Substitutions in a minibinder against a DNA transformation protein

The target is a DNA transformation protein from Alphaproteobacteria, possibly a single domain of it.

Target sequence: MSISDADIAFAKELFAPLGGVTHRKMFGGICLYRDGDIFALVSSEGQIYLKALGNVASTMADDGSSQFHNMPYWSLPDSALDDPEAACDLARISMASLS

Starting design: SLNAEVKFSKKEKKELVKKMKVALKVVKAKIKKMEKEGKEEKKEELEDLKADYKRAVKIFDRFSKGEGILIQAELNAVAMLIAYKDPVLAKAAQ

Modelled complex:
Amino acid sequence: MSISDADIAFAKELFAPLGGVTHRKMFGGICLYRDGDIFALVSSEGQIYLKALGNVASTMADDGSSQFHNMPYWSLPDSALDDPEAACDLARISMASLS
Amino acid sequence: SLNAEVKFSKKEKKELVKKMKVALKVVKAKIKKMEKEGKEEKKEELEDLKADYKRAVKIFDRFSKGEGILIQAELNAVAMLIAYKDPVLAKAAQ
């Protein structure tokens, strides 16, 4: 199964306000980059995960996000899927947790 | 950066190696099925999956034999490999 063009467009549009967003296809999904640094994954089924560490990862877990296996990727809350401002705010917070 | 190293504990490495083995079997089975079917409309998808598979096998061989280190670019590929699903083939790979 491969991510649809519609799912790719949706994810890129959702995070477009970040600026500098690019993607690369891999195993039927995509990796999302901001200015060349990965910040998110989208699975072949369309599930979006944000890369996050530390307190941000803990907060996402407490709010109901699932960890992608034991890797530093946490599912984007469903409430953010139709709210690009909320999605981008969380992405900025999660990217800040990486530095 | 994509070159930043991530080190896994011995336990984490063992668990990740197990997950990668299962996922690689699923992807390999999908590749074989797609080659047998020979659908022209799936040709690009097949070639992309084969390229992804080749890269993942190299990462798996090095990671399983080494100190449990992945660089960020490799971690991305491993995450996407494990996320890959084909429900019919996934059952067969169990």

The starting design is a minibinder of three helices. Its third helix lies across the target's strands and the loop from F68 to P72, while side chains from all three helices gather around the target's F27. Nothing here is measured: the structures are computed, and every judgment about binding is inferred from them. Each trial alters the best design so far, called the reference, and substitutions always refer to the binder.

Trial 1. Binder A83, in the third helix, touches target F68. Is A83->L predicted to be a help, a hindrance or neither for binding?

Result: A help. Leucine keeps F68 and reaches target S43 and Y49, probably filling space that alanine leaves empty. This design becomes the reference.

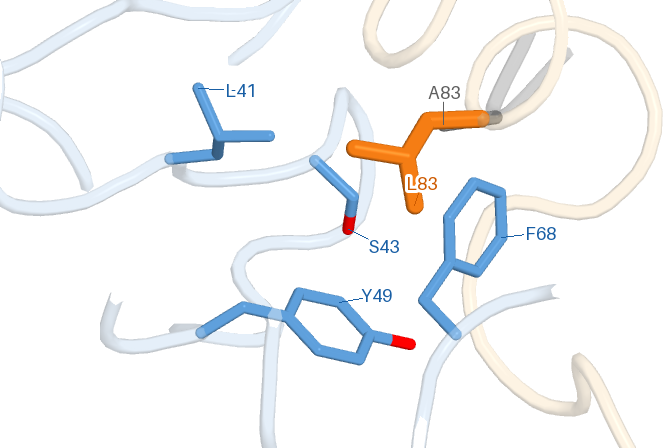
A83->L beside target L41, S43, Y49 and F68, with the old side chain gray, the new one orange and target residues blue. The close-ups each come from a single predicted structure, whose polar contacts are dashed; the description keeps to bonds found in a majority of the models.

Trial 2. Binder M80, in the third helix, nestles among target M26, F27, G29, C31 and L41. Which tag fits the prediction for M80->W: better, worse or tie?

Result: Worse, by a wide margin. The binder cannot be placed reliably, so its contacts are unknown. A rigid double ring may be too bulky for a site that accommodates flexible methionine.

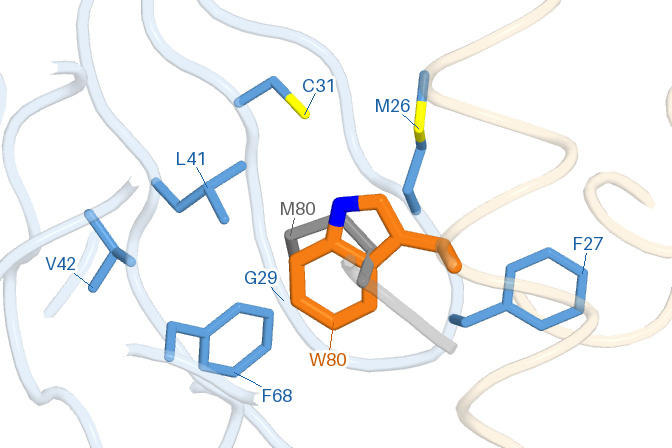
M80->W with target M26, F27, C31 and L41.

Trial 3. Binder M80 occupies that same site, while A90, later in the helix, has no lasting target contact. Does M80->F + A90->P give a better, worse or equivalent predicted binder?

Result: A much worse binder. Phenylalanine keeps methionine's neighbors and adds target I30, and proline makes no consistent contact. The ring may fit awkwardly, or proline may disturb the helix; the pair leaves this open.

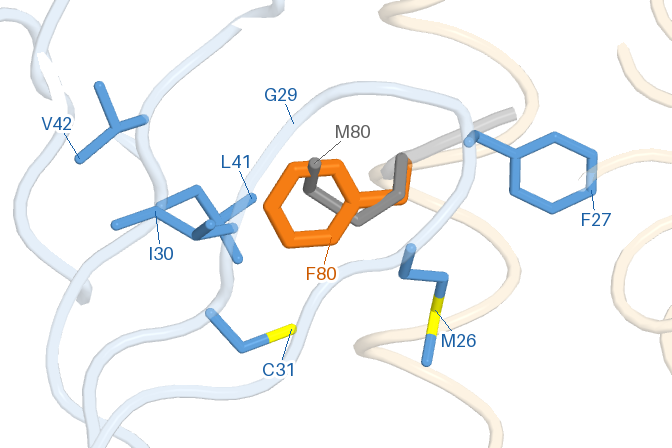
M80->F with target M26, F27, I30, C31 and L41.

Trial 4. Binder A79, in the third helix, rests against target M71 and Y73. Should we expect A79->Y to help binding, hinder it or do neither?

Result: It helps. Tyrosine keeps both neighbors and adds target P72. Its broad ring likely covers this largely nonpolar patch better than a methyl group, although binder Q72 loses its hydrogen bond to target K51. The reference now carries Y79 and L83.

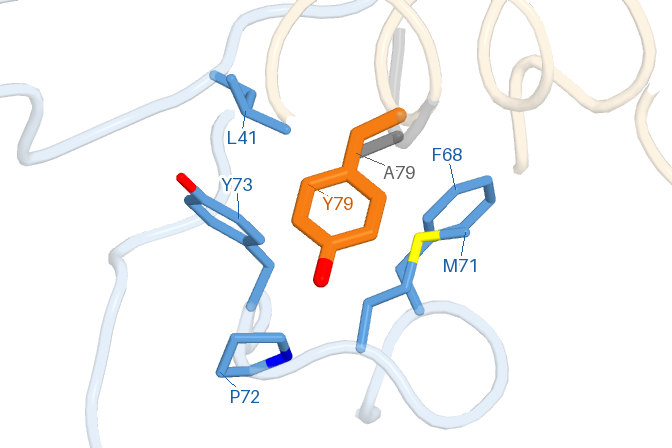
A79->Y with target M71, P72 and Y73.

Trial 5. Binder K30, in the first helix, grazes target M1, and Y84, in the third, lies against target F27. Is K30->I + Y84->T modelled as better, worse or a tie?

Result: Far worse. Isoleucine finds no regular partner. Threonine hydrogen-bonds to the backbone of F27, but the ring contact goes, as does binder M80's contact with F27. Lost nonpolar cover is a plausible cause, though neither substitution is isolated.

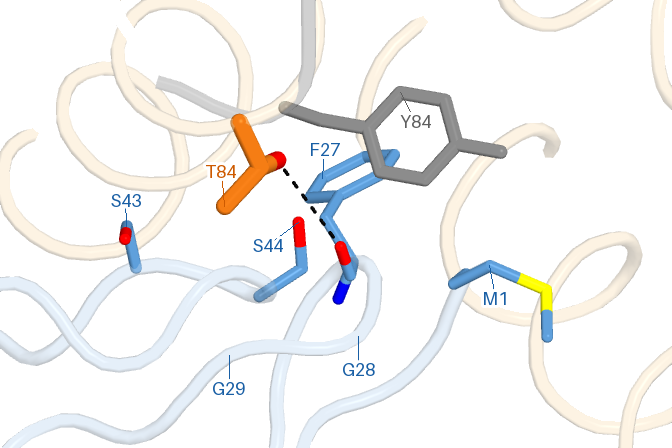
Y84->T with target F27, G28 and S44.

Trial 6. Binder R55, in the second helix, sits near the similarly charged target R24. Evaluate R55->I: is the predicted binder better, worse or equivalent?

Result: A worse binder. The charge repulsion disappears, but isoleucine makes no sustained target contact, and the backbone of binder V88 loses a hydrogen bond to target Y49. Removing the positive charge is apparently not enough.

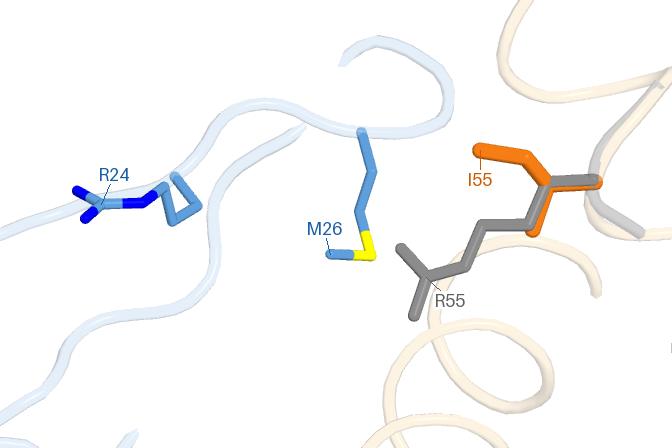
R55->I with target R24 and M26.

Trial 7. Binder A77, in the third helix, only brushes target M26 and F27. What is the predicted verdict on A77->Y: help, hindrance or neither?

Result: A hindrance. Tyrosine presses against both residues, while binder V88 loses its backbone hydrogen bond to target Y49. The added contact does not explain the decline; the ring may crowd its neighbors.

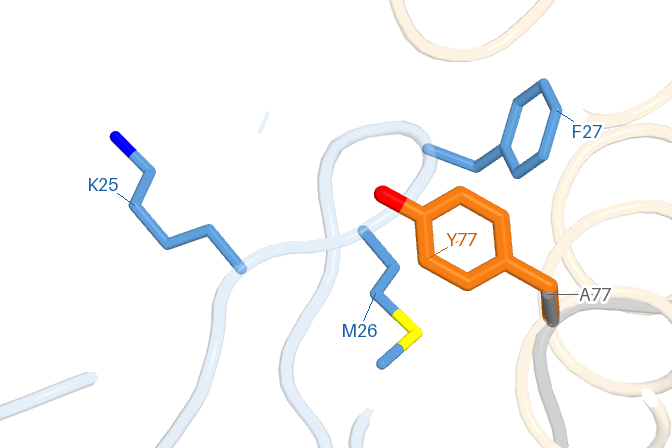
A77->Y with target K25, M26 and F27.

Trial 8. In the reference's third helix, L83 touches target L41, S43 and F68, and L89 touches target E45. Does the prediction tag L83->I + L89->I as better, worse or a tie?

Result: Worse. Binder I83 keeps the same neighbors, and I89 meets target F68 in place of E45. Isoleucine branches next to the backbone and suits helices less well than leucine, which could matter at either position.

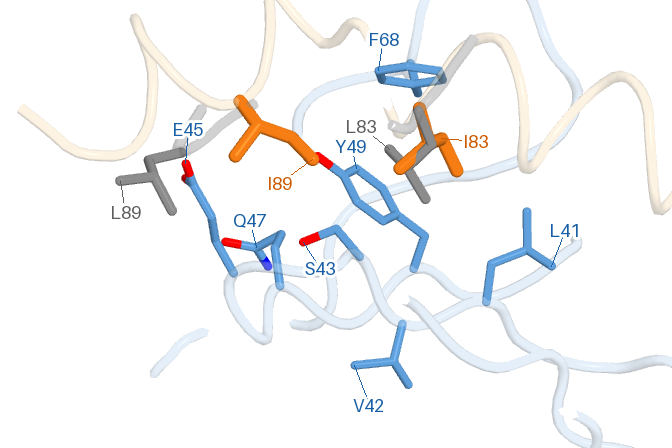
L83->I + L89->I with target L41, S43, E45 and F68.

Trial 9. Binder V27, in the first helix, touches target F27, and D86, in the third, hydrogen-bonds to target H69. Is V27->E + D86->Q expected to make a better, worse or equivalent binder?

Result: A far worse binder, with no dependable model of how it sits. A charge beside the ring of F27 could be costly, as could disturbing the bond to H69.

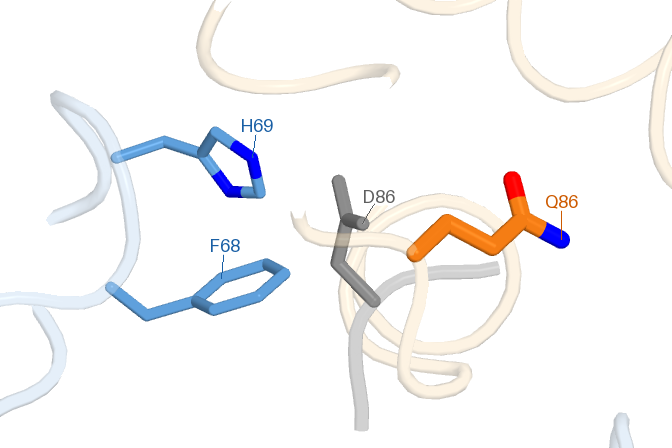
D86->Q with target F68 and H69.

Trial 10. In the binder's second helix, L49 leans on target F27 and R55 lies near target R24. In the model, is L49->P + R55->L a help, a hindrance or neither?

Result: A large hindrance, and the binder's placement becomes uncertain. Proline lacks the backbone hydrogen that a helix needs and is the natural suspect, but leucine may contribute, since isoleucine at 55 also fares poorly.

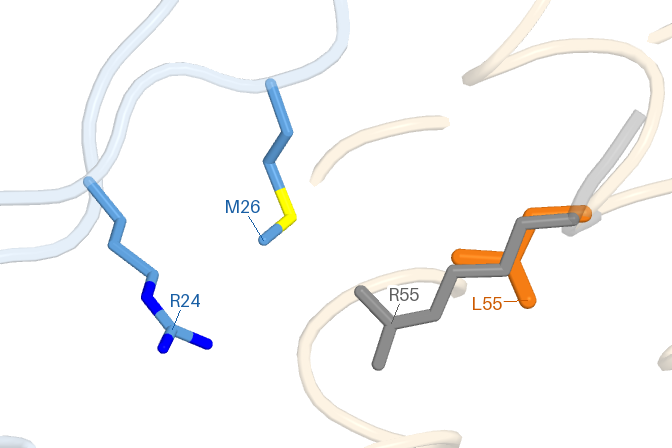
R55->L with target R24 and M26.

Trial 11. Binder A90, late in the third helix, skims target Q47 and S66. Which predicted tag suits A90->T: better, worse or tie?

Result: A tie, so the reference stays. Threonine holds no stable contact, and binder L89 shifts from target E45 to Y49 and S66. Position 90 seems peripheral to the interface.

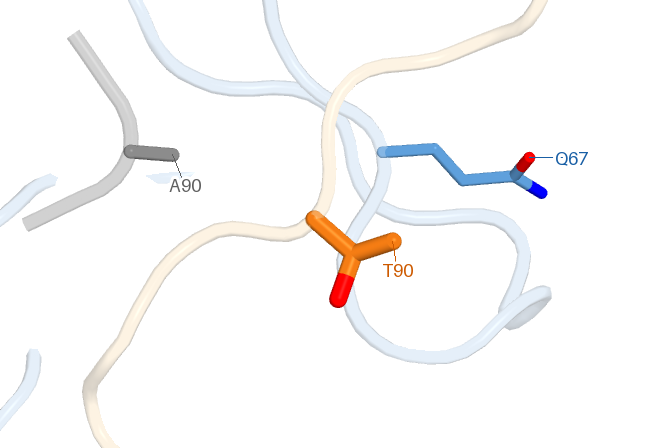
A90->T near target Q67, with the old binder superposed on the new pose.

Trial 12. Binder R55 still lies near target R24, and P87, in the third helix, touches target E45. Is R55->W + P87->D computed to be a better, worse or equivalent binder?

Result: A far better binder. Tryptophan lies against target R24 and M26, plausibly replacing repulsion with a favorable meeting of aromatic ring and positive charge. Aspartate hydrogen-bonds to the side chain and backbone of target S44 and touches M1 and E45. Binder E45 and V88 also engage target M1, while binder V27 leaves F27. Neither substitution can be credited alone, and both enter the reference.

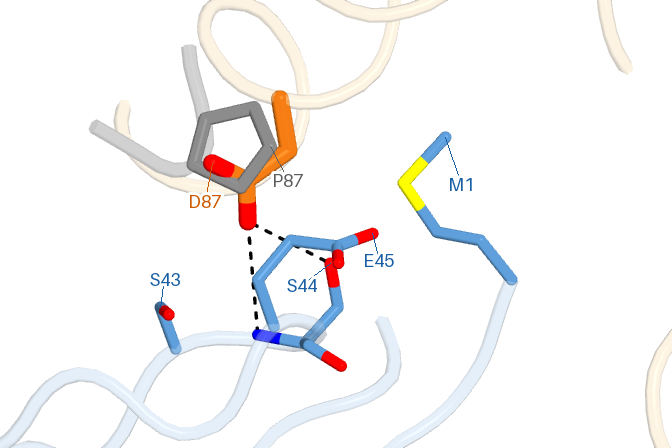
P87->D with target M1, S44 and E45.

Trial 13. Binder D52, in the second helix, touches target M26 and F27 and hydrogen-bonds to the F27 backbone, while binder Y84 touches target F27 and S44. Is D52->W + Y84->W predicted to help, hinder or do neither?

Result: It hinders greatly. Binder W52 keeps its neighbors but loses the hydrogen bond. W84 keeps F27, leaves S44 and bonds to the backbone of target M1, and binder W55 loses target M26. Crowding or the missing bond to F27 could be responsible.

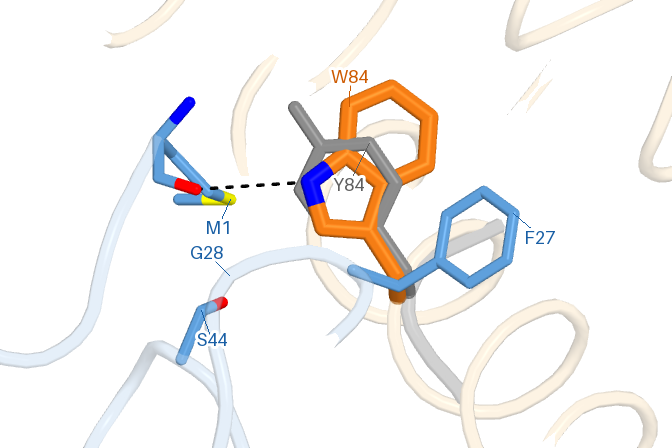
Y84->W with target M1, F27 and S44.

Trial 14. The backbone of binder S1, at the chain's start, hydrogen-bonds to target D37, and binder L83 touches target S43, Y49 and F68. Is the forecast for S1->R + L83->F better, worse or a tie?

Result: Much worse. Arginine forms a salt bridge with target D37 and a hydrogen bond to the D35 backbone. Phenylalanine keeps target Y49 and F68 but trades S43 for L41. The new polar contacts do not save the pair.

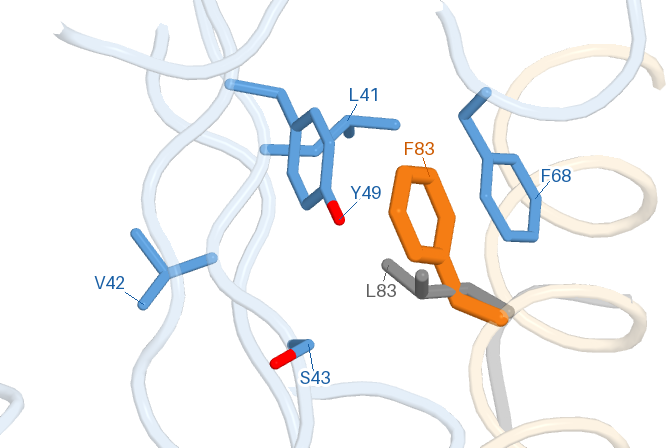
L83->F with target L41, S43, Y49 and F68.

Trial 15. Binder M80 now touches target M26, F27, G29, I30, C31 and L41. Evaluate M80->V: a better, worse or equivalent predicted binder?

Result: A far worse binder. Valine retains only M26 and is probably too short to fill the site. Alongside the result for tryptophan, this suggests that both length and shape matter here.

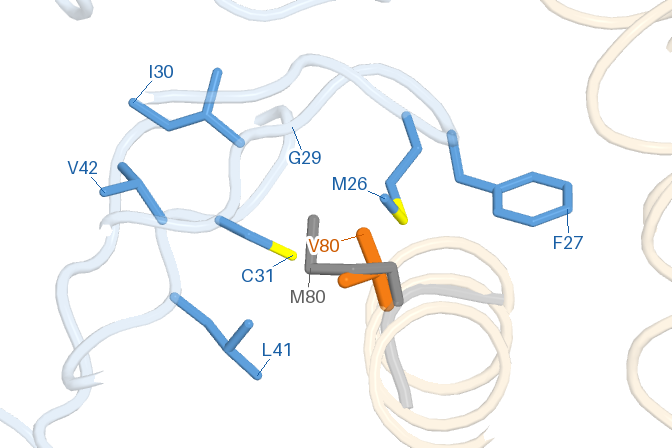
M80->V with target M26, F27, C31 and L41.

Trial 16. Binder L83 sits against target S43, Y49 and F68. On its own, is L83->F a predicted help, a hindrance or neither?

Result: A large hindrance. The ring again swaps target S43 for L41, and binder Y79 loses target P72. This substitution alone is enough to account for the drop in trial 14. The space seems to suit more bulk than alanine but less than phenylalanine.

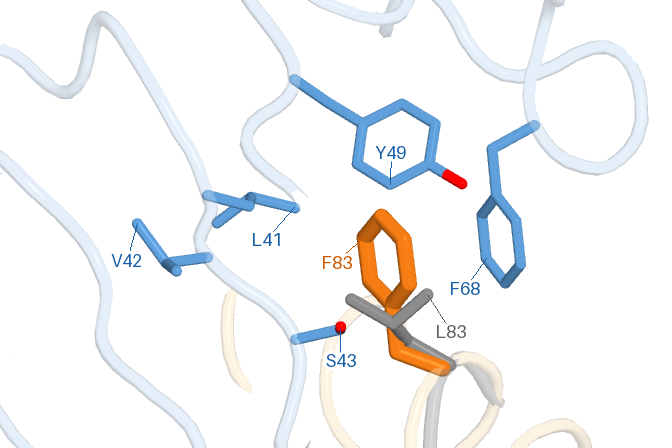
L83->F alone, with target L41, S43, Y49 and F68.

Trial 17. Binder Y84 touches target F27 and S44. How does the prediction tag Y84->F: better, worse or tie?

Result: A tie, and the reference keeps tyrosine. Phenylalanine holds both neighbors and adds target M1, so the hydroxyl appears dispensable when the ring remains.

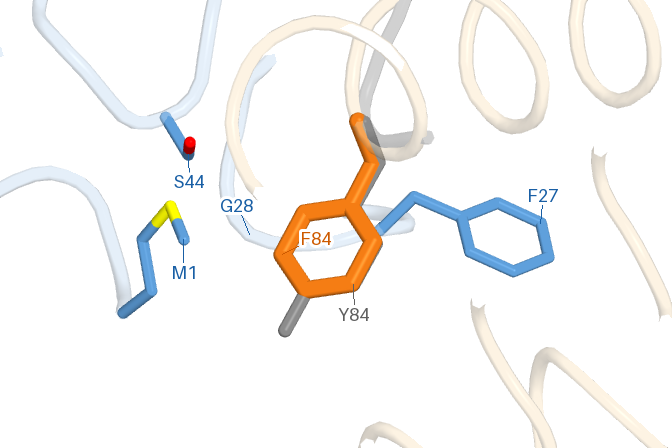
Y84->F with target M1, F27 and S44.

Trial 18. Binder E45, in the second helix, touches target M1 and S2 and hydrogen-bonds to the M1 backbone, while binder Y84 meets target F27 and S44. Is E45->Q + Y84->T modelled as a better, worse or equivalent binder?

Result: A worse binder. Glutamine keeps only S2. Threonine touches F27 and bonds to its backbone but loses S44. Both variants containing T84 decline, which hints that the ring matters, though each includes another substitution.

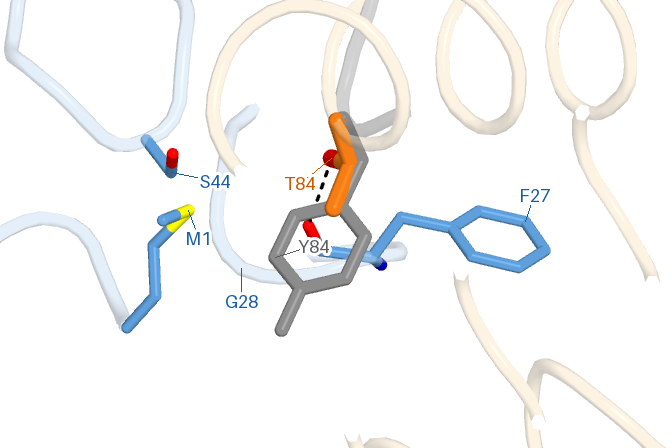
Y84->T with target M1, F27, G28 and S44.

The best design overall comes from trial 12 and carries R55->W + A79->Y + A83->L + P87->D. It is predicted to bind far better than the starting design, and its interface is modelled with confidence.

Final design: SLNAEVKFSKKEKKELVKKMKVALKVVKAKIKKMEKEGKEEKKEELEDLKADYKWAVKIFDRFSKGEGILIQAELNAVYMLILYKDDVLAKAAQ

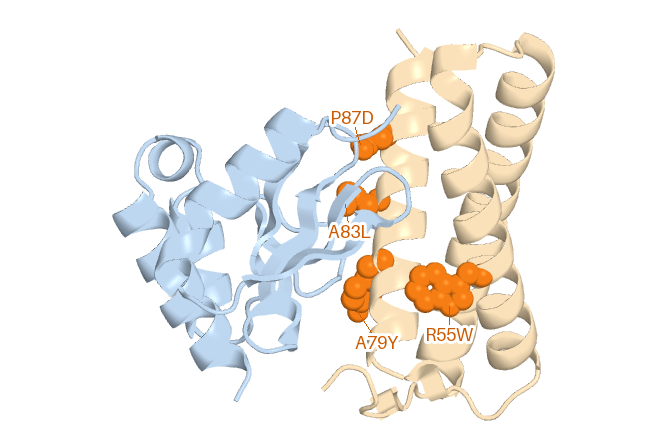
The whole final complex, with the target pale blue, the binder pale orange and the side chains that differ from the start as orange spheres.

For this target, the predictions favor a third helix with closely fitted side chains. Binder position 80 wants long, flexible methionine among target M26, F27, C31 and L41. Position 83 favors leucine against target S43, Y49 and F68, and position 79 favors tyrosine over target M71, P72 and Y73. Either tyrosine or phenylalanine serves at 84, beside target F27.

Around this core, the predictions favor tryptophan at binder position 55, against target R24 and M26, together with aspartate at 87, bonded to target S44. Binder E45, D52 and D86 keep their hydrogen bonds to target M1, F27 and H69, respectively, and binder L49 stays against F27, although none of these is tested alone.

The substitutions to avoid, on these predictions, are valine or tryptophan at 80, phenylalanine at 83, tyrosine at 77 and isoleucine at 55. New helix prolines and threonine at 84 also look risky, on the weaker evidence of paired substitutions. Added bulk appears to pay only where there is room for it.